Engineer: The target is a DUF4878 domain-containing protein from Niveispirillum: MKMTTMGGRMLAAVSLLALAGCGGEPSEGDMRDALQAQIDQANKMAAAYGATGAKTVLEDFKKVGCAKAEGTAAYACTVTVRMKGPMVDASGTTEMRFAKGEDGWVVVQ

The starting nanobody, numbered sequentially along its chain, is: QLQLVESGGGLVQAGGSMRLSCAASRNIINYSIGWHRQAPGKQRELVAKIFETTATYADSVKGRFTISRDNTKNTVYLQMNSLKVEDTAVYYCAALHITTMPYYWGQGTQVTVSS

A model of the two together, with the target as the first chain:
Amino acid sequence: MKMTTMGGRMLAAVSLLALAGCGGEPSEGDMRDALQAQIDQANKMAAAYGATGAKTVLEDFKKVGCAKAEGTAAYACTVTVRMKGPMVDASGTTEMRFAKGEDGWVVVQ
Amino acid sequence: QLQLVESGGGLVQAGGSMRLSCAASRNIINYSIGWHRQAPGKQRELVAKIFETTATYADSVKGRFTISRDNTKNTVYLQMNSLKVEDTAVYYCAALHITTMPYYWGQGTQVTVSS
């Protein structure tokens, strides 16, 4: 009489939690796209108010680096930007904050 | 969430002076603030802008208009001197946050310059 008994051995499953995150911070493209979206919205609002001559253009954007803002989901990033327009004429290195929203990265205060 | 309220408009004779105020509901340190004007049947035009201490002006008002700001009062001023009939318009205050780029507009104040 042979009964095939499945042994009572429990194989310990080692669950390796892969912490997927290539830094988790925004890329240069993510940050540029987030800022460009805000500029497009500002230009659209200015045009809707009849102020079409107040257009802002993003001429250059470079990522220098990011650090996670402690206690938040935002990143404090150092960027080099050039923006030109009658309301904004800025060129240089500054800090901007970015957070991941539902539809991509956004600039936050 | 930034609210802007213009004041100081009214009737003035050509050659006269007038000072407009734009009161903001919160601090304006990181904002570029501009005065725009709109005459009947025309597009709204920027006449003066200030960010930090740097001001720029439209050619039509250079030497006659001065923009200034008081960050402790969250207020921007437009001093208008040597007024001309052509300066008659509704004057709007506008603010643009320089890094997040939301744009805010006031409701406007009428300036009428009579000959």
């Amino acid at each position: 009489m042979k009964m095939t008994t499945m042994g009572g051995r429990m194989l310990a499953a080692v669950s390796l939690l892969a912490l997927a995150g290539c830094g988790g911070e925004p890329s240069e493209g993510d940050m540029r796209d987030a800022l460009q979206a805000q500029i497009d919205q500002a230009n659209k609002m200015a045009a809707a108010y009849g102020a079409t001559g107040a257009k802002t253009v993003l001429e250059d954007f470079k990522k220098v680096g990011c650090a996670k803002a402690e206690g938040t989901a935002a990143y404090a990033c150092t960027v080099t930007v050039r923006m030109k327009g009658p309301m904004v004429d800025a060129s240089g290195t500054t800090e901007m904050r970015f957070a991941k929203g539902e539809d991509g990265w956004v600039v936050v205060q | 969430q930034l609210q802007l309220v213009e004041s100081g408009g009214g009737l003035v004779q050509a050659g006269g002076s007038m000072r407009l105020s734009c009161a903001a509901s919160r601090n304006i340190i990181n904002y570029s603030i501009g005065w725009h004007r709109q005459a009947p049947g025309k597009q709204r035009e920027l006449v003066a802008k200030i960010f930090e201490t740097t001001a720029t002006y439209a050619d039509s008002v250079k030497g006659r208009f001065t923009i200034s700001r008081d960050n402790t009062k969250n207020t921007v001023y437009l001093q208008m001197n040597s007024l001309k009939v052509e300066d008659t318009a509704v004057y709007y205050c506008a603010a643009l946050h320089i890094t997040t780029m939301p744009y805010y507009w006031g409701q406007g104040t009428q300036v009428t310059v009579s000959s």

Analyst: The structures and binding effects here are model predictions, so experiments might show something different.

Engineer: The binder's Tyr103, in CDR3, rests against target Ala42, Met45, Ala46 and Met87. What's the effect of Tyr103Val on binding?

Analyst: Negative, by prediction, so the starting design remains the reference. The variant has no reliable modelled placement, which leaves its contacts unknown. Valine may be too small to replace the ring.

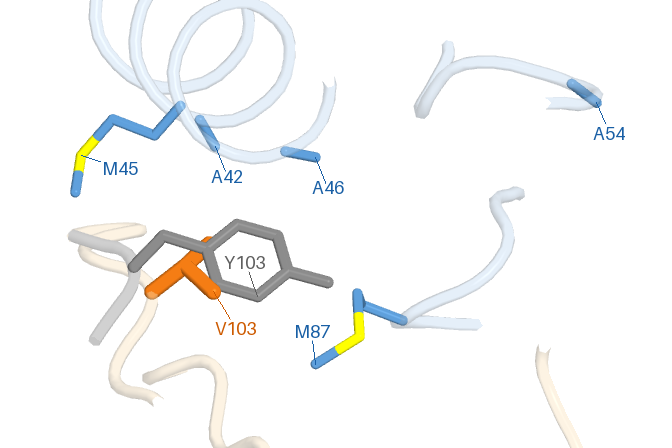
Tyr103Val, with the old side chain gray, the new one orange, and target Ala42, Met45, Ala46 and Met87 blue. Only one of the repeated predictions is pictured each time, with dashes for its possible hydrogen bonds; the text goes by what most predictions agree on, which may be fewer bonds.

Engineer: Next door, binder Pro102 makes no consistent target contact. Does Pro102Gln improve affinity?

Analyst: Yes, predicted affinity improves greatly, and this becomes the reference. The glutamine only grazes target Gln38 and Gln109, while binder Tyr103 loses target Met45, so contacts don't explain the gain. Removing proline's backbone constraint may let CDR3 settle better.

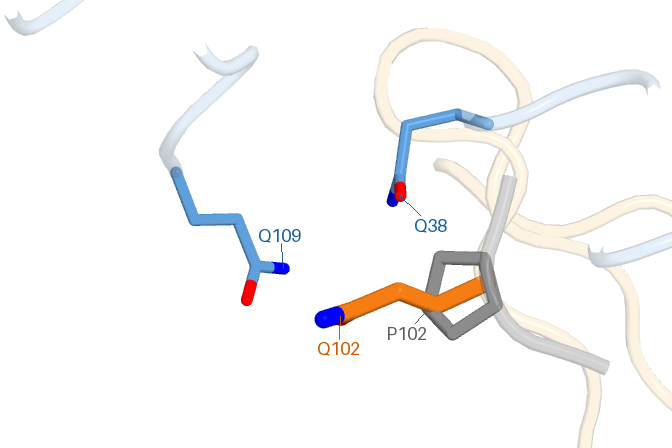
Pro102Gln beside target Gln38 and Gln109.

Engineer: Binder Thr99, also in CDR3, lies against target Met96. Would Thr99Lys count as affinity-maturing?

Analyst: Yes, it matures predicted affinity and is carried forward. Lysine trades that contact for a hydrogen bond to the backbone of target Glu95, and binder Leu46 loses target Met87. The long, amine-tipped side chain probably suits the polar backbone of this strand.

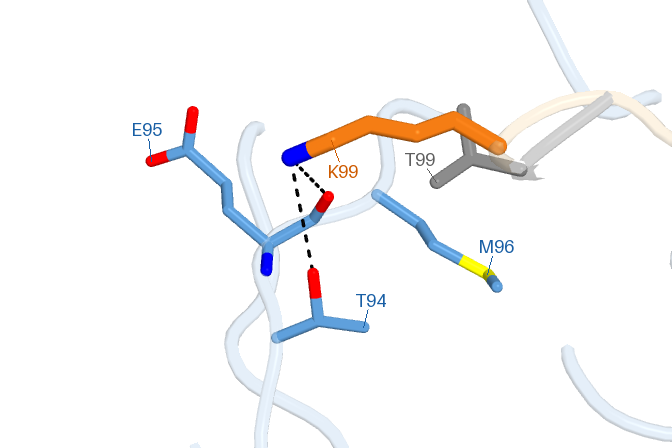
Thr99Lys beside target Thr94, Glu95 and Met96.

Engineer: Ile98 in the binder's CDR3 just brushes target Met83 and Met96. Is the Ile98Leu variant better, worse or a tie?

Analyst: A predicted tie, so isoleucine stays. Leucine settles against target Val88, and binder Lys49 gains a hydrogen bond to the backbone of target Pro86. These similarly sized hydrophobic residues seem to serve equally well.

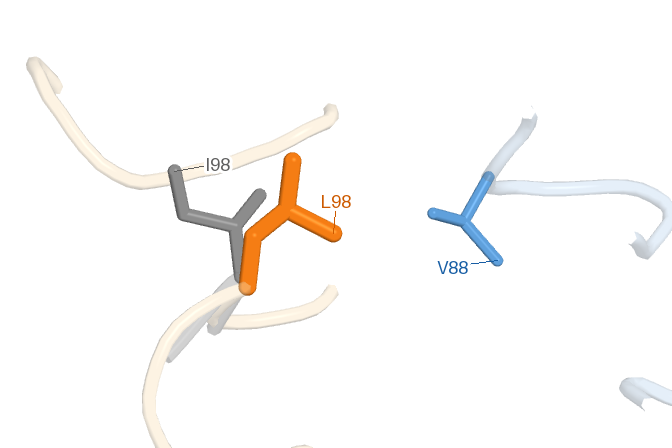
Ile98Leu beside target Val88.

Engineer: Binder Lys49, in CDR2, leans on target Met87. What does Lys49Met do to the strength of the complex?

Analyst: It weakens the modelled complex, so lysine stays. Methionine still meets target Met87, so that contact doesn't explain the loss. It does lack lysine's amine, which may favor the backbone carbonyls of this target loop.

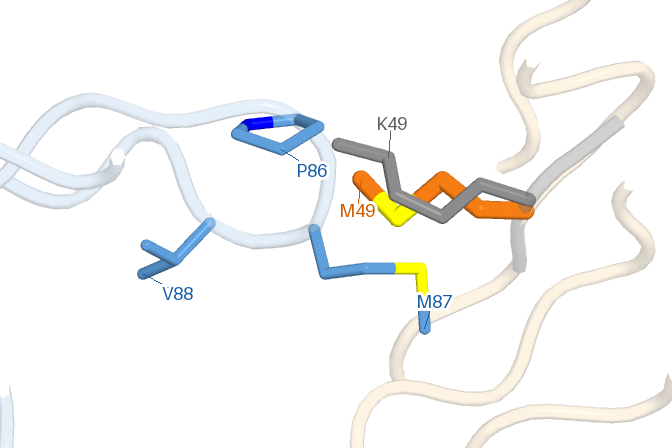
Lys49Met beside target Pro86, Met87 and Val88.

Engineer: Binder Met101, in CDR3, contacts target Leu35, Gln38, Ile39 and Met83. I only have budget for variants that improve binding. Does Met101Ala qualify?

Analyst: It qualifies; predicted binding goes up, and it joins the reference. Alanine keeps only Gln38 and Ile39 on the target helix. However, binder Tyr31 gains a hydrogen bond to target Gln109, and binder Thr100 and Gln102 pick up target Val108 and Gln38, respectively. A small side chain may let its neighbors sit closer.

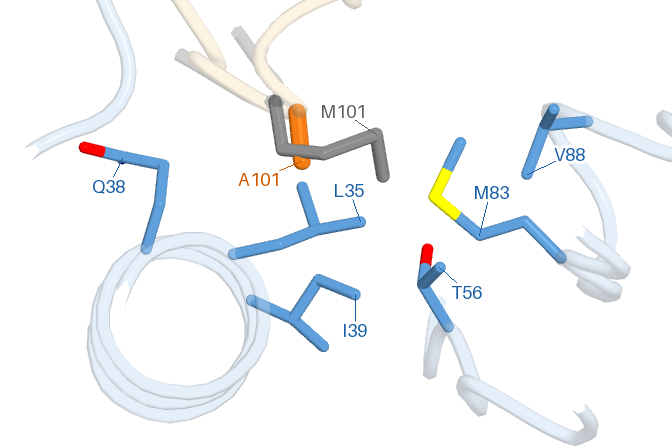
Met101Ala among target Leu35, Gln38, Ile39 and Met83.

Engineer: With that alanine against target Gln38 and Ile39, what's the effect of Ala101Phe?

Analyst: Strongly negative in the predictions, so alanine stays. The ring reaches the same target residues methionine did, but binder Tyr31 loses its bond to target Gln109, and binder Thr100 loses target Val107 and Val108. Bulk here apparently buys local contact at the expense of the surrounding fit.

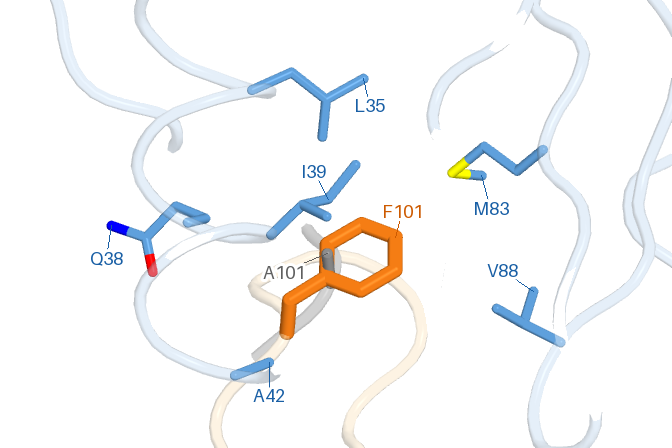
Ala101Phe among target Leu35, Gln38, Ile39 and Met83.

Engineer: Binder Lys99 hydrogen-bonds to the backbone of target Glu95. Does Lys99Ile improve affinity?

Analyst: No, computed affinity drops sharply, and lysine is kept. Isoleucine cannot make that side-chain bond and lies against target Val81 and Thr94 instead. Binder Thr100 gains a backbone hydrogen bond to target Gln38 but loses target Val108, while binder Tyr31 and His97 both lose target Gln109. Without its polar anchor, the loop seems to shift.

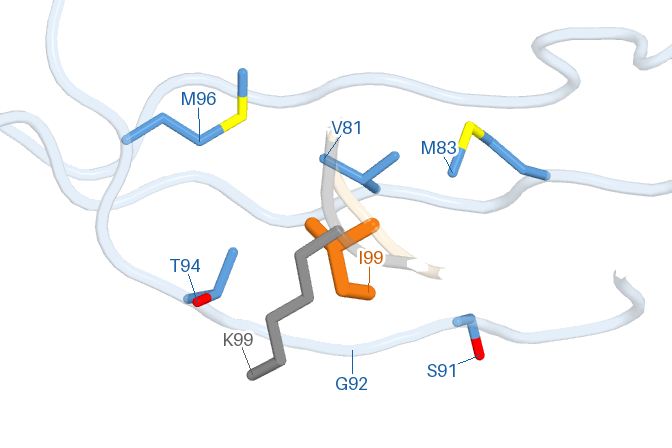
Lys99Ile, with the old binder laid onto the new pose, near target Val81, Thr94 and Met96.

Engineer: Binder Ala94, at the base of CDR3, hardly reaches target Met87. Is Ala94Ile an affinity-maturing mutation?

Analyst: No, it erodes predicted affinity and is dropped. Isoleucine presses on target Met87, and binder Tyr104 replaces Tyr31 in bonding to target Gln109. Binder Leu46 and Thr100 lose target Pro86 and Val108, respectively. The branched side chain may nudge the binder out of position.

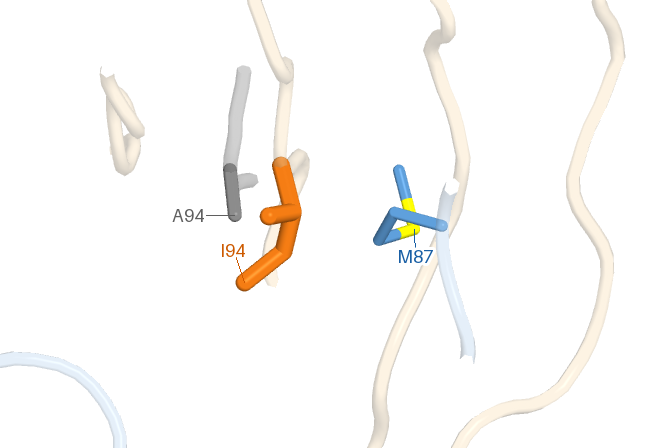
Ala94Ile beside target Met87.

Engineer: Binder Ala95 also only skims target Met87. How would you tag Ala95Ile: better, worse or tie?

Analyst: Worse, by a wide predicted margin, so the reference stands. No dependable bound arrangement emerges, so contacts offer no explanation. Possibly the base of CDR3 has no room for the extra bulk.

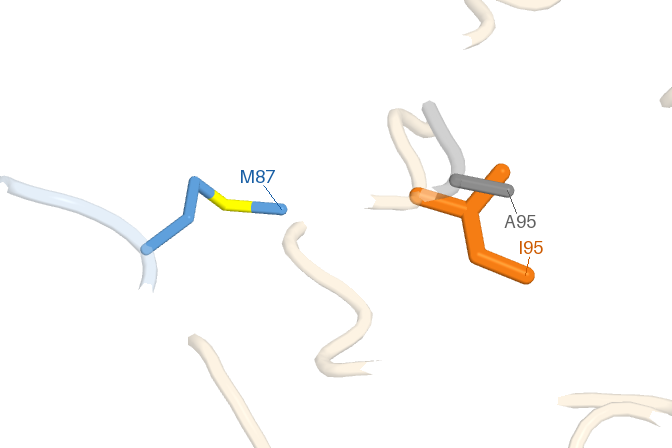
Ala95Ile beside target Met87.

Engineer: Binder Tyr103 now sits against target Ala42 and Met87. What does Tyr103Phe do to the complex?

Analyst: It is predicted to weaken it greatly, so tyrosine stays. Phenylalanine keeps target Ala42 but loses Met87, and binder Trp105 loses target Met45, although binder Lys49 gains a bond to the backbone of target Pro86. The hydroxyl may help position the ring, though it shows no hydrogen bond to the target.

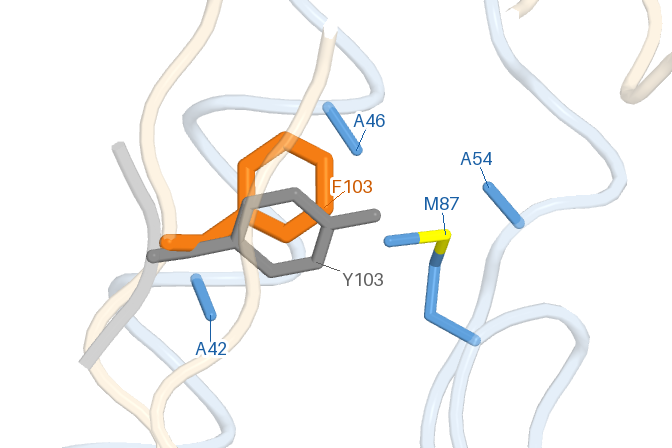
Tyr103Phe near target Ala42, Ala46 and Met87.

Engineer: Binder Leu96, in CDR3, touches target Met87 and Val88. Does Leu96Phe earn a place in a budget reserved for better binding?

Analyst: It does; expected binding goes up, making this the reference. Phenylalanine keeps both contacts and adds target Thr56 and Met83. Binder Lys49 gains a hydrogen bond to the backbone of target Pro86, and binder Lys99 gains one to target Thr94. The broader ring probably fills a largely hydrophobic space more completely.

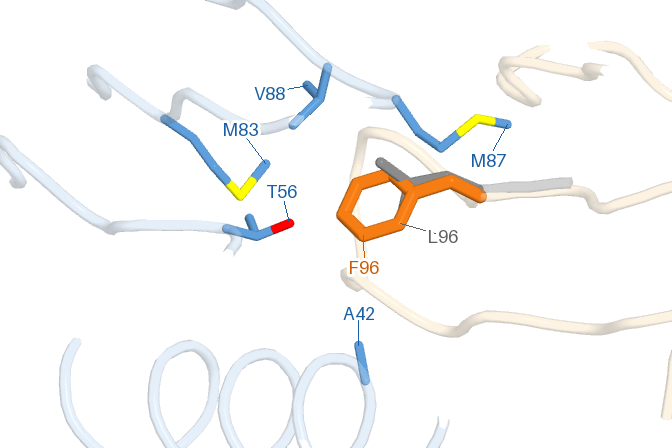
Leu96Phe among target Thr56, Met83, Met87 and Val88.

Engineer: In this reference, binder Tyr103 still meets target Ala42 and Met87. What's the effect of Tyr103Val now?

Analyst: Negative again, as modelled, so tyrosine remains. Valine touches target Ala42, Met45 and Met87. Binder Ser32 and His36 gain target Val88 and Pro86, respectively, and binder Lys49 moves its bond to the backbone of target Gly85. Binder Tyr31 and His97 lose target Gln109, suggesting that the binder shifts away from that residue.

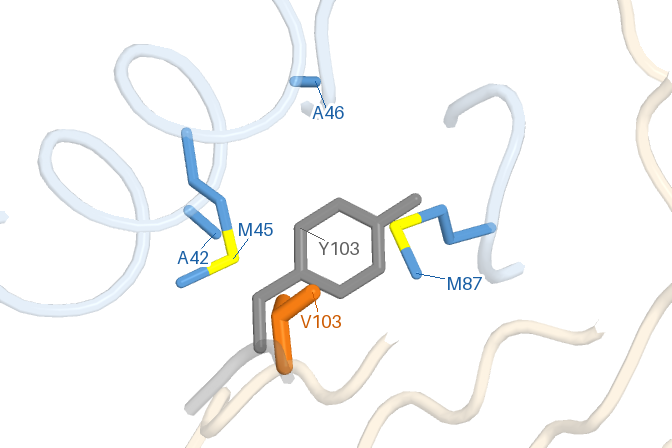
Tyr103Val near target Ala42, Met45, Ala46 and Met87.

Engineer: Binder Ile33, in CDR1, makes only glancing contact with target Met87. Does Ile33Val improve affinity?

Analyst: No, predicted affinity is about steady, and isoleucine is retained. Valine's contact is just as marginal, so the missing methyl group probably contributes little.

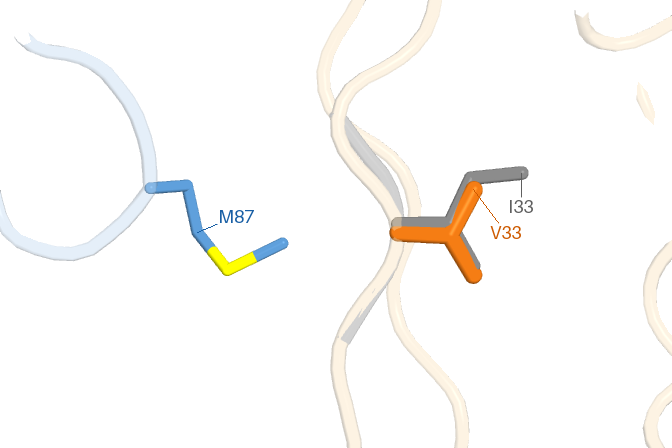
Ile33Val beside target Met87.

Engineer: Binder Gln102 now lies against target Gln38 and hydrogen-bonds to target Gln109. Would Gln102Ser mature affinity?

Analyst: No, computed affinity stays roughly flat, so glutamine stays. Serine loses the hydrogen bond and merely grazes target Gln38. That supports the idea that the earlier gain here comes mainly from removing proline.

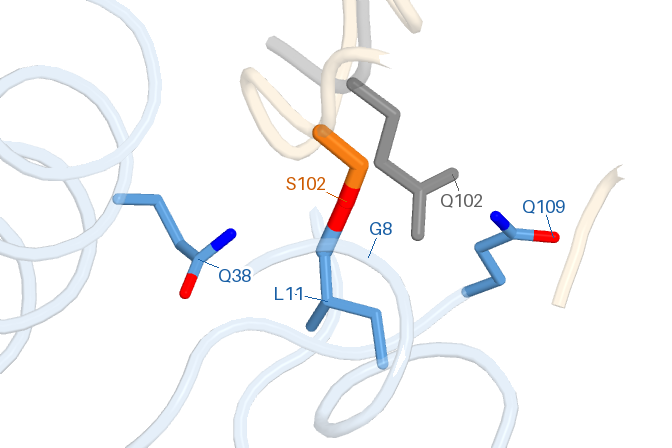
Gln102Ser near target Gln38 and Gln109.

Engineer: Binder Gly34, in CDR1, scarcely meets target Met87. Is Gly34Asp better, worse or a tie?

Analyst: Far worse by prediction, so glycine is kept. The aspartate and binder Ala94 both press on target Met87, and binder Tyr103 adds target Met45 and Ala46, but binder Lys99 loses its bond to target Thr94. Burying a charge beside hydrophobic methionine probably costs more than the added contacts return.

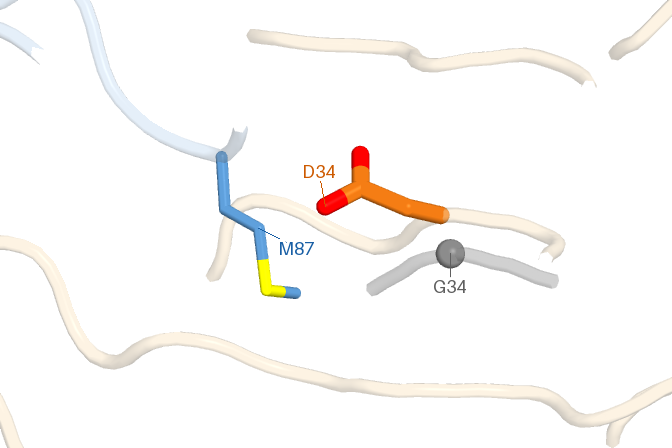
Gly34Asp beside target Met87.

Engineer: Which design is best overall?

Analyst: The one carrying Leu96Phe, Thr99Lys, Met101Ala and Pro102Gln. Its interface is confidently modelled, and it is predicted to bind far better than the starting design: QLQLVESGGGLVQAGGSMRLSCAASRNIINYSIGWHRQAPGKQRELVAKIFETTATYADSVKGRFTISRDNTKNTVYLQMNSLKVEDTAVYYCAAFHIKTAQYYWGQGTQVTVSS

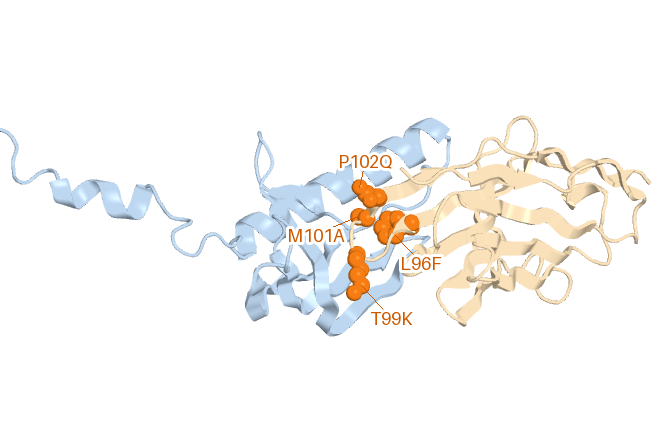
The whole final complex, with the target pale blue, the binder pale orange and the mutated side chains as orange spheres.

Engineer: What does this target want from a binder?

Analyst: The predictions favor aromatic residues around target Met87: phenylalanine at binder position 96 and tyrosine specifically at 103. They also favor lysines at binder positions 49 and 99, which can hydrogen-bond to the target backbone, a small residue at 101, and glutamine or serine at 102.

Binder Tyr31, His97 and Thr100 hold the target's Val107 to Gln109 stretch, and several losing variants give up contacts there. The binder's framework Arg44 and Trp105 flank target Tyr49, though no variant tests them.

In the binder, the predictions argue against proline at 102, bulk at 94, 95 or 101, aspartate at 34, and hydrophobic replacements for either lysine. They tend to favor added contact only when the surrounding interface is preserved.